Client: The target is an SCP2 domain-containing protein from Hyphomicrobiaceae: MCSSGDPINVIEKLQNLVNDDAALVNRGRWMSADMLLQIGDTGHLVEIRKGRIENVSPANVYVTPYDFKIRGTEEAWQEFWKPLPKPRHHDIIALIREGKMQMEGNIEMAMANFLTLKLMLEKPRKVGGAS

The starting minibinder is: MESFEEIYRKLEEAIQFFIEFLKSSPNRKKYLKNFLRQFNEFVKDSPYSGDFFQLFLDIARENGVDINEVKEVYAEVVEENQ

Backbone model:
């Protein structure tokens, strides 16, 4: 039925996981961006304002405006969000270097905020697979 | 703060990735400043904040990034919190 490892389910929980971590929100308050997360052909727009995720919504990856996009296969996202990912799947950086994920759009904005971005995306990992 | 060993490694990975990006494009002071603002928030309350900044400088130096500029920008960031 419903899979606890489904990346779409993880993305839908991201808003609460990040926003409930007051230290992360405060430390990341310099980040405001519309981030498109793409899993295969499926997209979700994550609207970030001053370190909080204000909205997460399904998005058409071909027409939805965004600041930057992180795109990967379902398998790459599933492995990344495991509590103990395989080597070279433990980090968005590693997945990009291996060609299993790609960062597109306003790369300067993404890189300037990369520390916060990395910590936000890794947040679901601490809850044991994002149920 | 003593349990920051994993955070130290995560900072190192993020710093390395950022510096590699910075050296492959024109040095952009505003992007450096924004990254250092976030860096400062994660380290400023640690007794090891100086060690973390030295890590930043070591990585910058290894990659040919102007460490005097990094120091100047970080001083501006630290002053913003006063």

Consultant: Every structure and outcome here is a computed prediction, not a measurement.

Client: Is the mutant with Ala14→Met and Glu41→Arg a stronger or weaker binder than the starting design?

Consultant: Far weaker, by prediction, so the start remains the running best. Ala14, in the binder's first helix, rests against target Leu115, and Glu41, in the second, forms a salt bridge with target Arg29. The mutant has no reliable placement. Methionine may crowd the interface, or arginine may repel target Arg27 and Arg29.

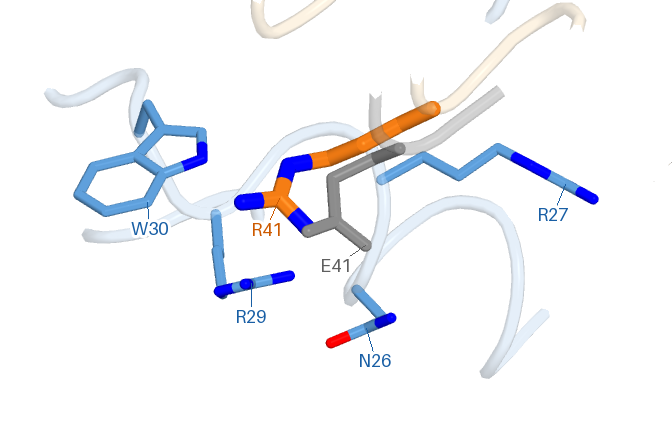
Glu41→Arg near target Arg27, Arg29 and Trp30, with the old side chain gray, the new one orange and target residues blue. These views use one predicted model apiece and draw its polar contacts as dashes; a bond that most other predictions lack is treated as absent in the text.

Client: Consider Lys10→Met with Phe17→Tyr. Do they raise, lower or preserve binding?

Consultant: They raise predicted binding greatly, making this the running best. In the first helix, position 10 trades a salt bridge with target Glu122 for packing against target Leu115 and Lys118. Tyr17 keeps the ring's contacts with target Ile93 and Phe114 and adds a hydrogen bond to target Asp91. Either the nonpolar packing or the new hydroxyl could be helping.

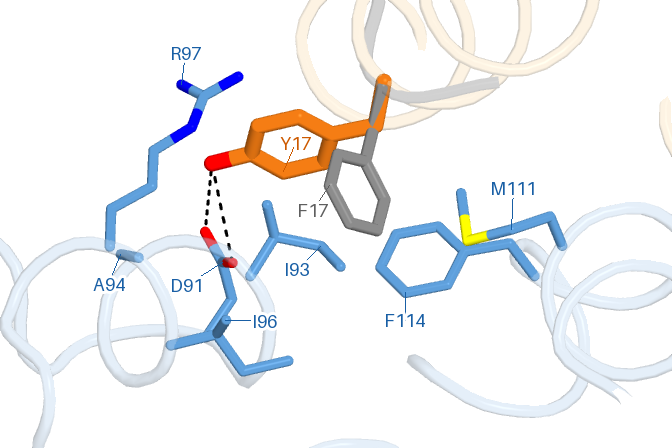
Phe17→Tyr among target Asp91, Ile93, Arg97 and Phe114.

Client: Would skipping the mutant with Leu11→Trp, Glu20→Asp and Phe35→Met mean missing a better binder?

Consultant: No, predicted binding falls sharply. Binder Leu11 and Phe35 meet target Leu115 from neighboring helices, while Glu20 pairs with target Arg97. No trustworthy complex emerges after the swaps. Tryptophan may be too bulky or aspartate too short, but the cause is unresolved.

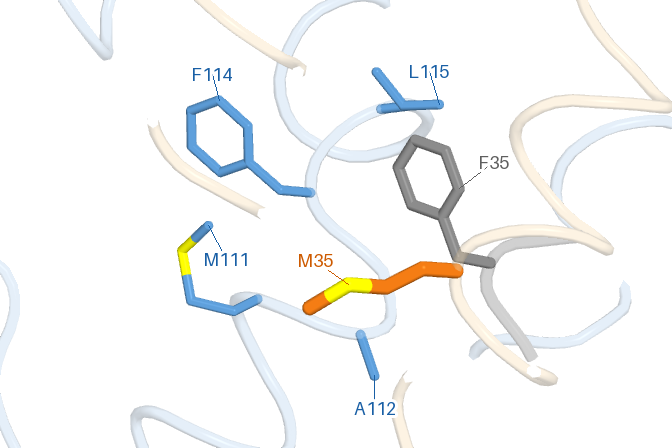
Phe35→Met beside target Met111, Ala112 and Leu115.

Client: Is the binder improved by Glu41→Ala?

Consultant: It appears so in the predictions, and this becomes the running best. The salt bridge to target Arg29 goes, but alanine stays against target Arg27 and also meets Trp30. Binder Gln38 gains a hydrogen bond to the backbone of target Ala112. A small side chain may let the second helix settle more snugly.

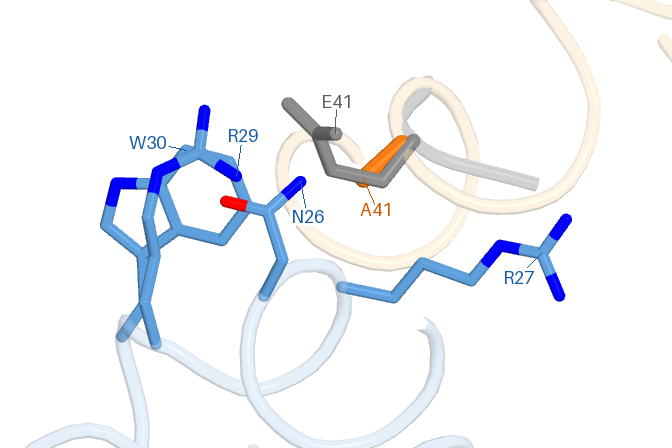
Glu41→Ala beside target Arg27, Arg29 and Trp30.

Client: Is the mutant with Ile15→Val, Lys33→Tyr and Phe42→Glu better, worse or the same as the running best?

Consultant: Far worse, as modelled, with no dependable bound arrangement. Binder Ile15 and Lys33 have no consistent target contact to lose, whereas Phe42, in the second helix, lies against target Arg27, Leu115 and Leu119. Putting a charge beside those leucines is the likeliest problem, though it isn't isolated.

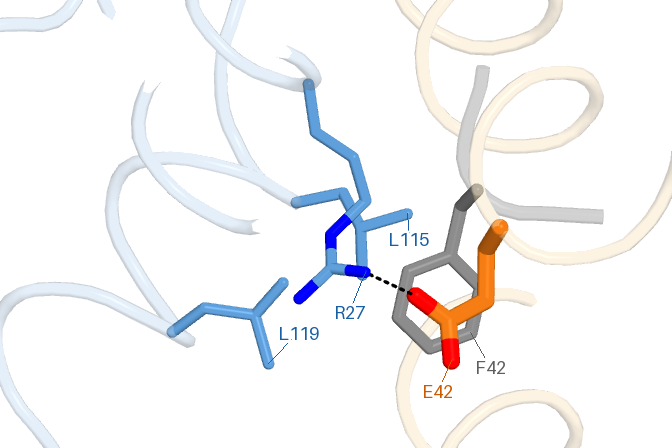
Phe42→Glu near target Arg27, Leu115 and Leu119.

Client: Does Asn34→Glu make a stronger or weaker binder?

Consultant: Neither; it is predicted to be about on par, so Asn34 stays. This second-helix asparagine hydrogen-bonds to target Asn113 and the backbone of target Ala112, while glutamate simply leans on that alanine. Those bonds seem to add little net benefit.

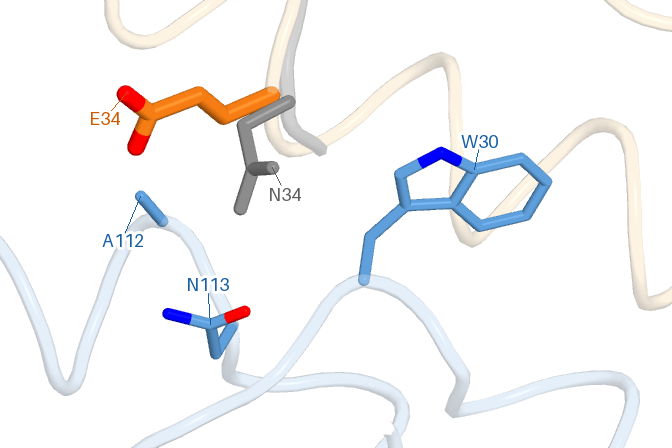
Asn34→Glu near target Trp30, Ala112 and Asn113.

Client: Consider Ala14→Val, Val43→Ile and Arg61→Lys. Is binding raised, lowered or preserved?

Consultant: Raised, by prediction, and all three swaps join the running best. Ala14 at this stage touches target Phe114, whereas valine meets target Leu115 and Lys118. Binder Tyr17 also picks up target Met103 and Met111, although Glu13 loses its bonds to target His90 and Lys118. Positions 43 and 61, in the second and third helices, make no lasting target contact either way. A modestly fuller fit at 14 is therefore plausible, though indirect effects remain possible.

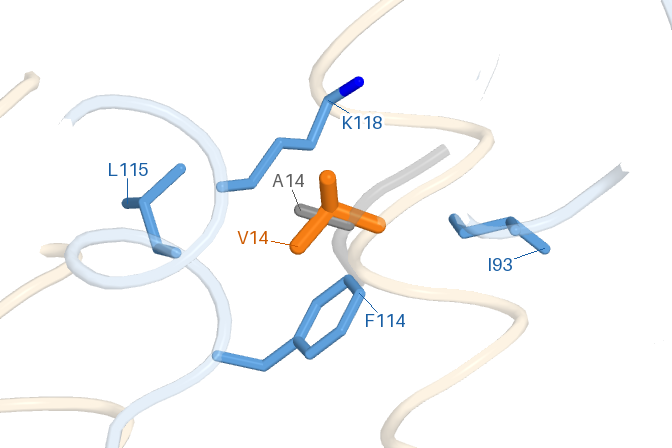
Ala14→Val among target Phe114, Leu115 and Lys118.

Client: If I pass over Glu13→Asp with Phe18→Leu, do I miss a better binder?

Consultant: No, expected binding declines. Both sit in the first helix. Asp13 remains near the like charge of target Asp91 but gains a salt bridge to target Arg97, and Leu18 keeps phenylalanine's contact with target Met111. Binder Val14 loses its packing, so a shift in the overall fit may be responsible.

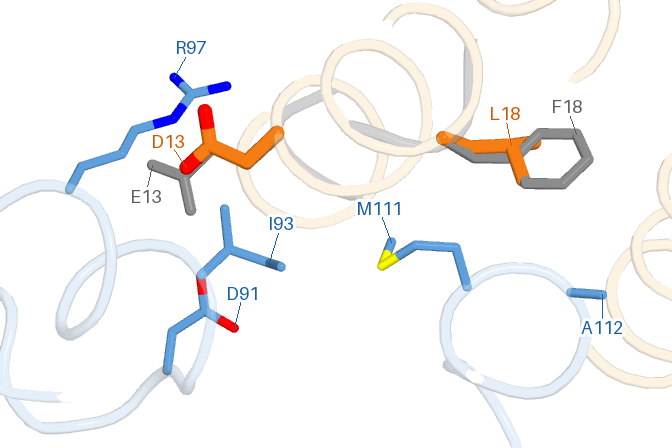
Glu13→Asp and Phe18→Leu near target Asp91, Arg97 and Met111, with the old binder laid onto the new pose.

Client: Do Glu20→Leu and Tyr31→Ser improve the binder?

Consultant: It appears not; computed binding worsens greatly. Position 20, in the first helix, gives up its salt bridge with target Arg97, and leucine finds no stable partner. In the second helix, Tyr31 lies against target Glu108 and Ala112, while serine offers only a hydrogen bond to that glutamate. Either loss could matter.

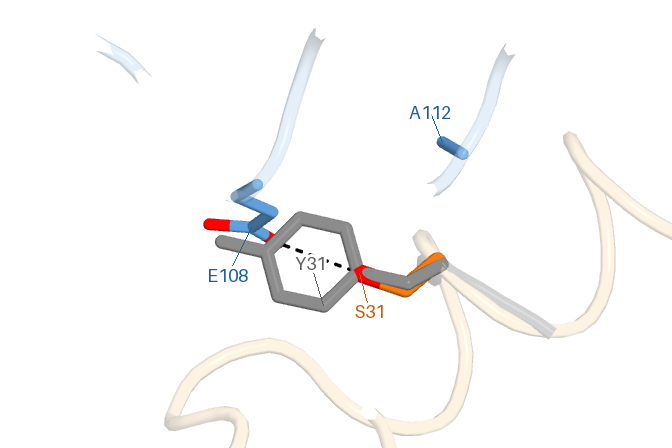
Tyr31→Ser beside target Glu108 and Ala112.

Client: Is Glu2→Ala with Phe18→Ala better, worse or the same for binding?

Consultant: About the same in the predictions, so neither is carried forward. Glu2, in a loop at the binder's start, loses its salt bridge to target Lys126, while Ala18 still reaches target Met111. Neither that bridge nor the ring seems essential, though new packing, such as binder Leu22 against target Glu108, may compensate.

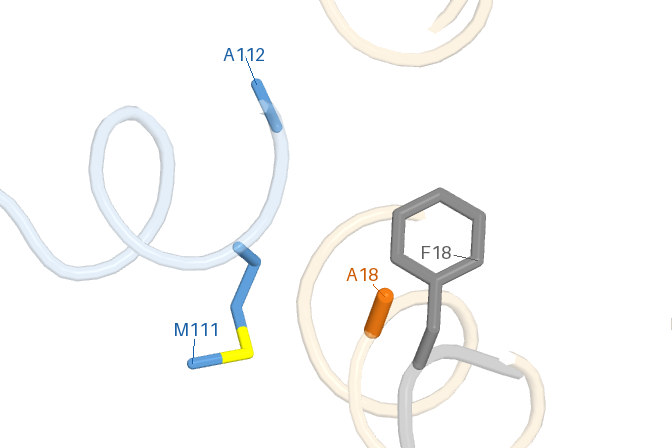
Phe18→Ala beside target Met111 and Ala112.

Client: Is the Gln38→Tyr mutant stronger or weaker than the running best?

Consultant: Predicted to be far weaker. From the second helix, Gln38 nestles against target Trp30 and hydrogen-bonds to target Asn113 and Thr116. With tyrosine, the binder cannot be placed reliably. A large, rigid ring probably cannot fit that space or reproduce the amide's bonds.

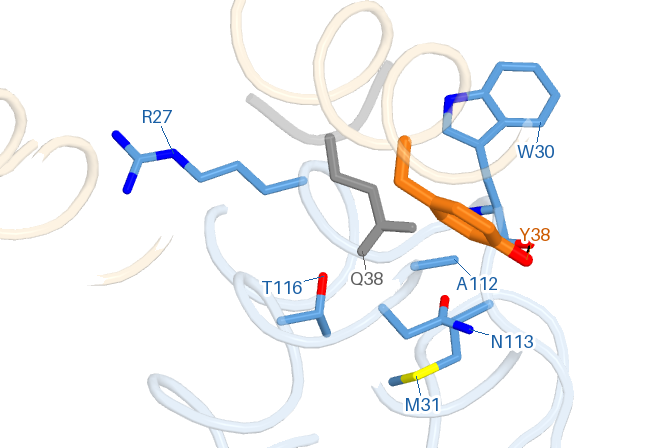
Gln38→Tyr among target Trp30, Asn113 and Thr116.

Client: Take Tyr17→Phe, Gln38→Asn and Phe42→Glu together. Do they raise, lower or preserve binding?

Consultant: They lower modelled binding sharply. Phe17 retains tyrosine's nonpolar contacts and adds target Ile96. The shorter Asn38 holds target Thr116 but loses Trp30 and Asn113. Glu42 gains a salt bridge with target Arg27 but loses target Leu119. Both mutants carrying Glu42 fare very badly, which suggests this spot needs a hydrophobic group, although neither tests it alone.

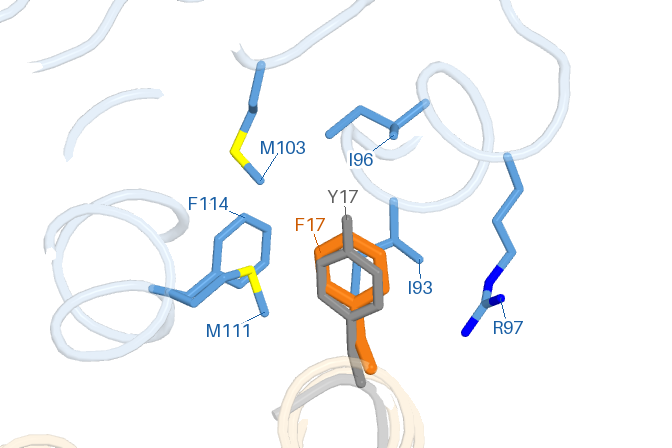
Tyr17→Phe among target Ile93, Ile96, Met103 and Phe114.

Client: Would leaving Phe21→Asp off the panel mean missing a better binder?

Consultant: No, predicted binding drops steeply. Phe21, in the first helix, presses against target Glu108 and Met111, while aspartate only grazes target Ile107 and Glu108. Losing the ring's broad surface probably hurts, and an acid beside that glutamate may add repulsion.

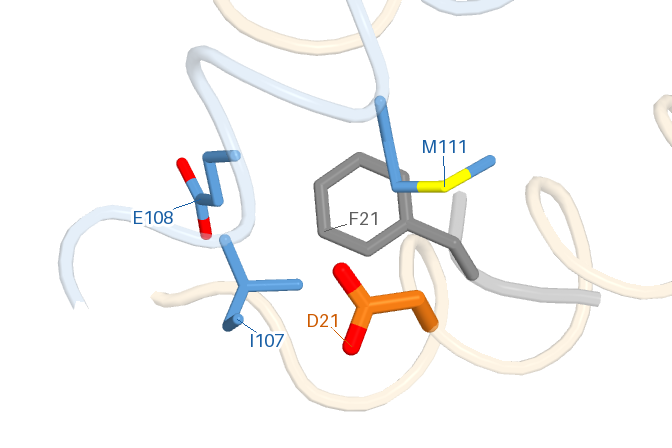
Phe21→Asp near target Ile107, Glu108 and Met111.

Client: Is the binder improved by Glu13→Gly, Asn34→Gln and Gln38→Asn?

Consultant: It appears not; predicted binding worsens. Gly13 removes the acid near target Asp91, Gln34 reaches target Trp30, and Asn38 keeps hydrogen bonds to target Asn113 and Thr116. These contacts don't readily explain the decline. Glycine may destabilize the first helix, or the packing lost at 38 may count.

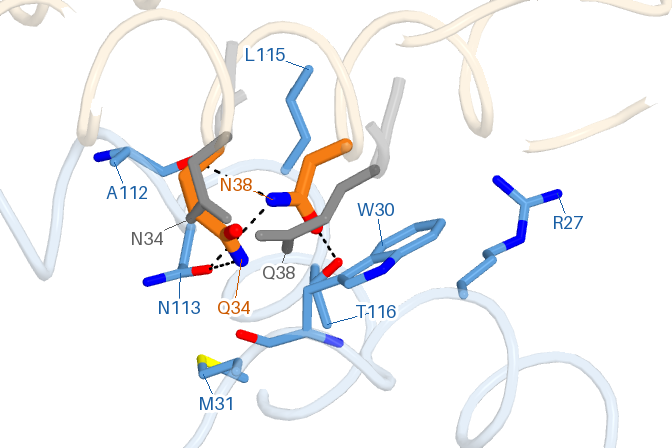
Gln38→Asn and Asn34→Gln near target Trp30, Ala112, Asn113 and Thr116.

Client: Is the mutant with Tyr17→Phe, Asn34→Tyr and Phe39→Met better, worse or the same?

Consultant: Worse, as computed. Phe17 again keeps its nonpolar neighbors, while Tyr34 stays on target Ala112 without asparagine's hydrogen bond to target Asn113. Position 39, in the second helix, only brushes target Leu115 either way. Since Asn34→Glu loses that bond harmlessly, the contacts identify no clear cause.

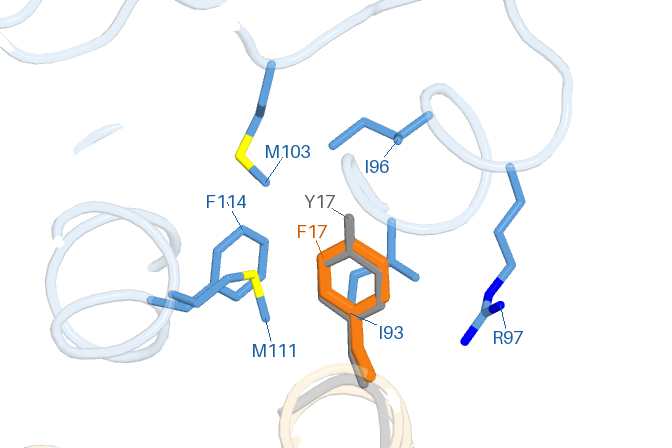
Tyr17→Phe near target Ile93, Ile96, Met111 and Phe114.

Client: Does Phe21→Ser give a stronger or weaker binder than the running best?

Consultant: Far weaker, by prediction. Serine loses the ring's contact with target Glu108 and scarcely reaches target Met111. Because a neutral replacement suffers as aspartate does, lost packing is a likelier explanation than charge alone.

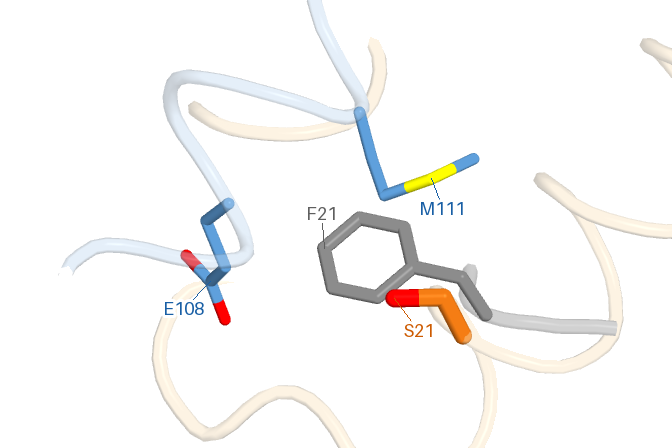
Phe21→Ser beside target Glu108 and Met111.

Client: Which design is best overall?

Consultant: The one carrying Lys10→Met, Ala14→Val, Phe17→Tyr, Glu41→Ala, Val43→Ile and Arg61→Lys. It is predicted to bind far better than the start, with a confidently modelled interface. Its sequence is: MESFEEIYRMLEEVIQYFIEFLKSSPNRKKYLKNFLRQFNAFIKDSPYSGDFFQLFLDIAKENGVDINEVKEVYAEVVEENQ

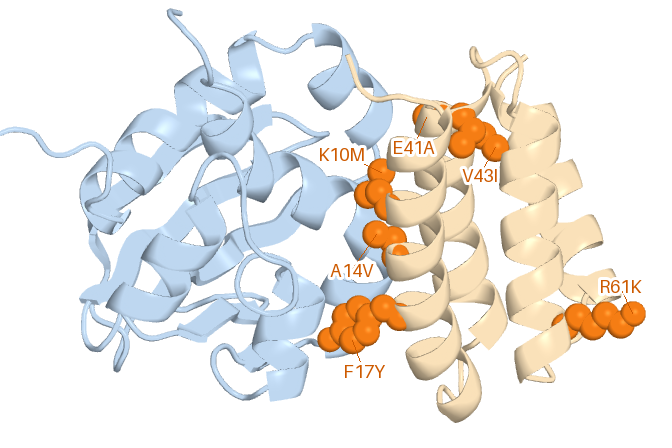
The whole final complex, with the target pale blue, the binder pale orange and side chains that differ from the start as orange spheres.

Client: What does this target want from a binder?

Consultant: The predictions favor two helices covering its nonpolar surface. On the first, Met10 and Val14 meet target Leu115 and Lys118, and Tyr17 sits among target Ile93, Met103, Met111 and Phe114. These arrive alongside other swaps, so individual credit is uncertain, and Tyr17's hydrogen bond to target Asp91 is absent from the final complex. The case for a large hydrophobic side chain at 21, against target Met111, is more direct.

On the second helix, they favor glutamine at 38, bonding to target Asn113 and Thr116, and a small residue at 41 beside target Arg27 and Trp30. They probably also favor phenylalanine at 42 against target Leu115 and Leu119. Binder Glu20 and Tyr31 are worth keeping, since replacing them together is costly, while positions 2, 18 and 34 seem more tolerant.

They argue against small polar residues at 21 and a bulky ring at 38, and, less certainly, against glutamate at 42 or combining methionine at 14 with arginine at 41. Throughout, a well-fitted side chain tends to count for more in predicted binding than an extra salt bridge.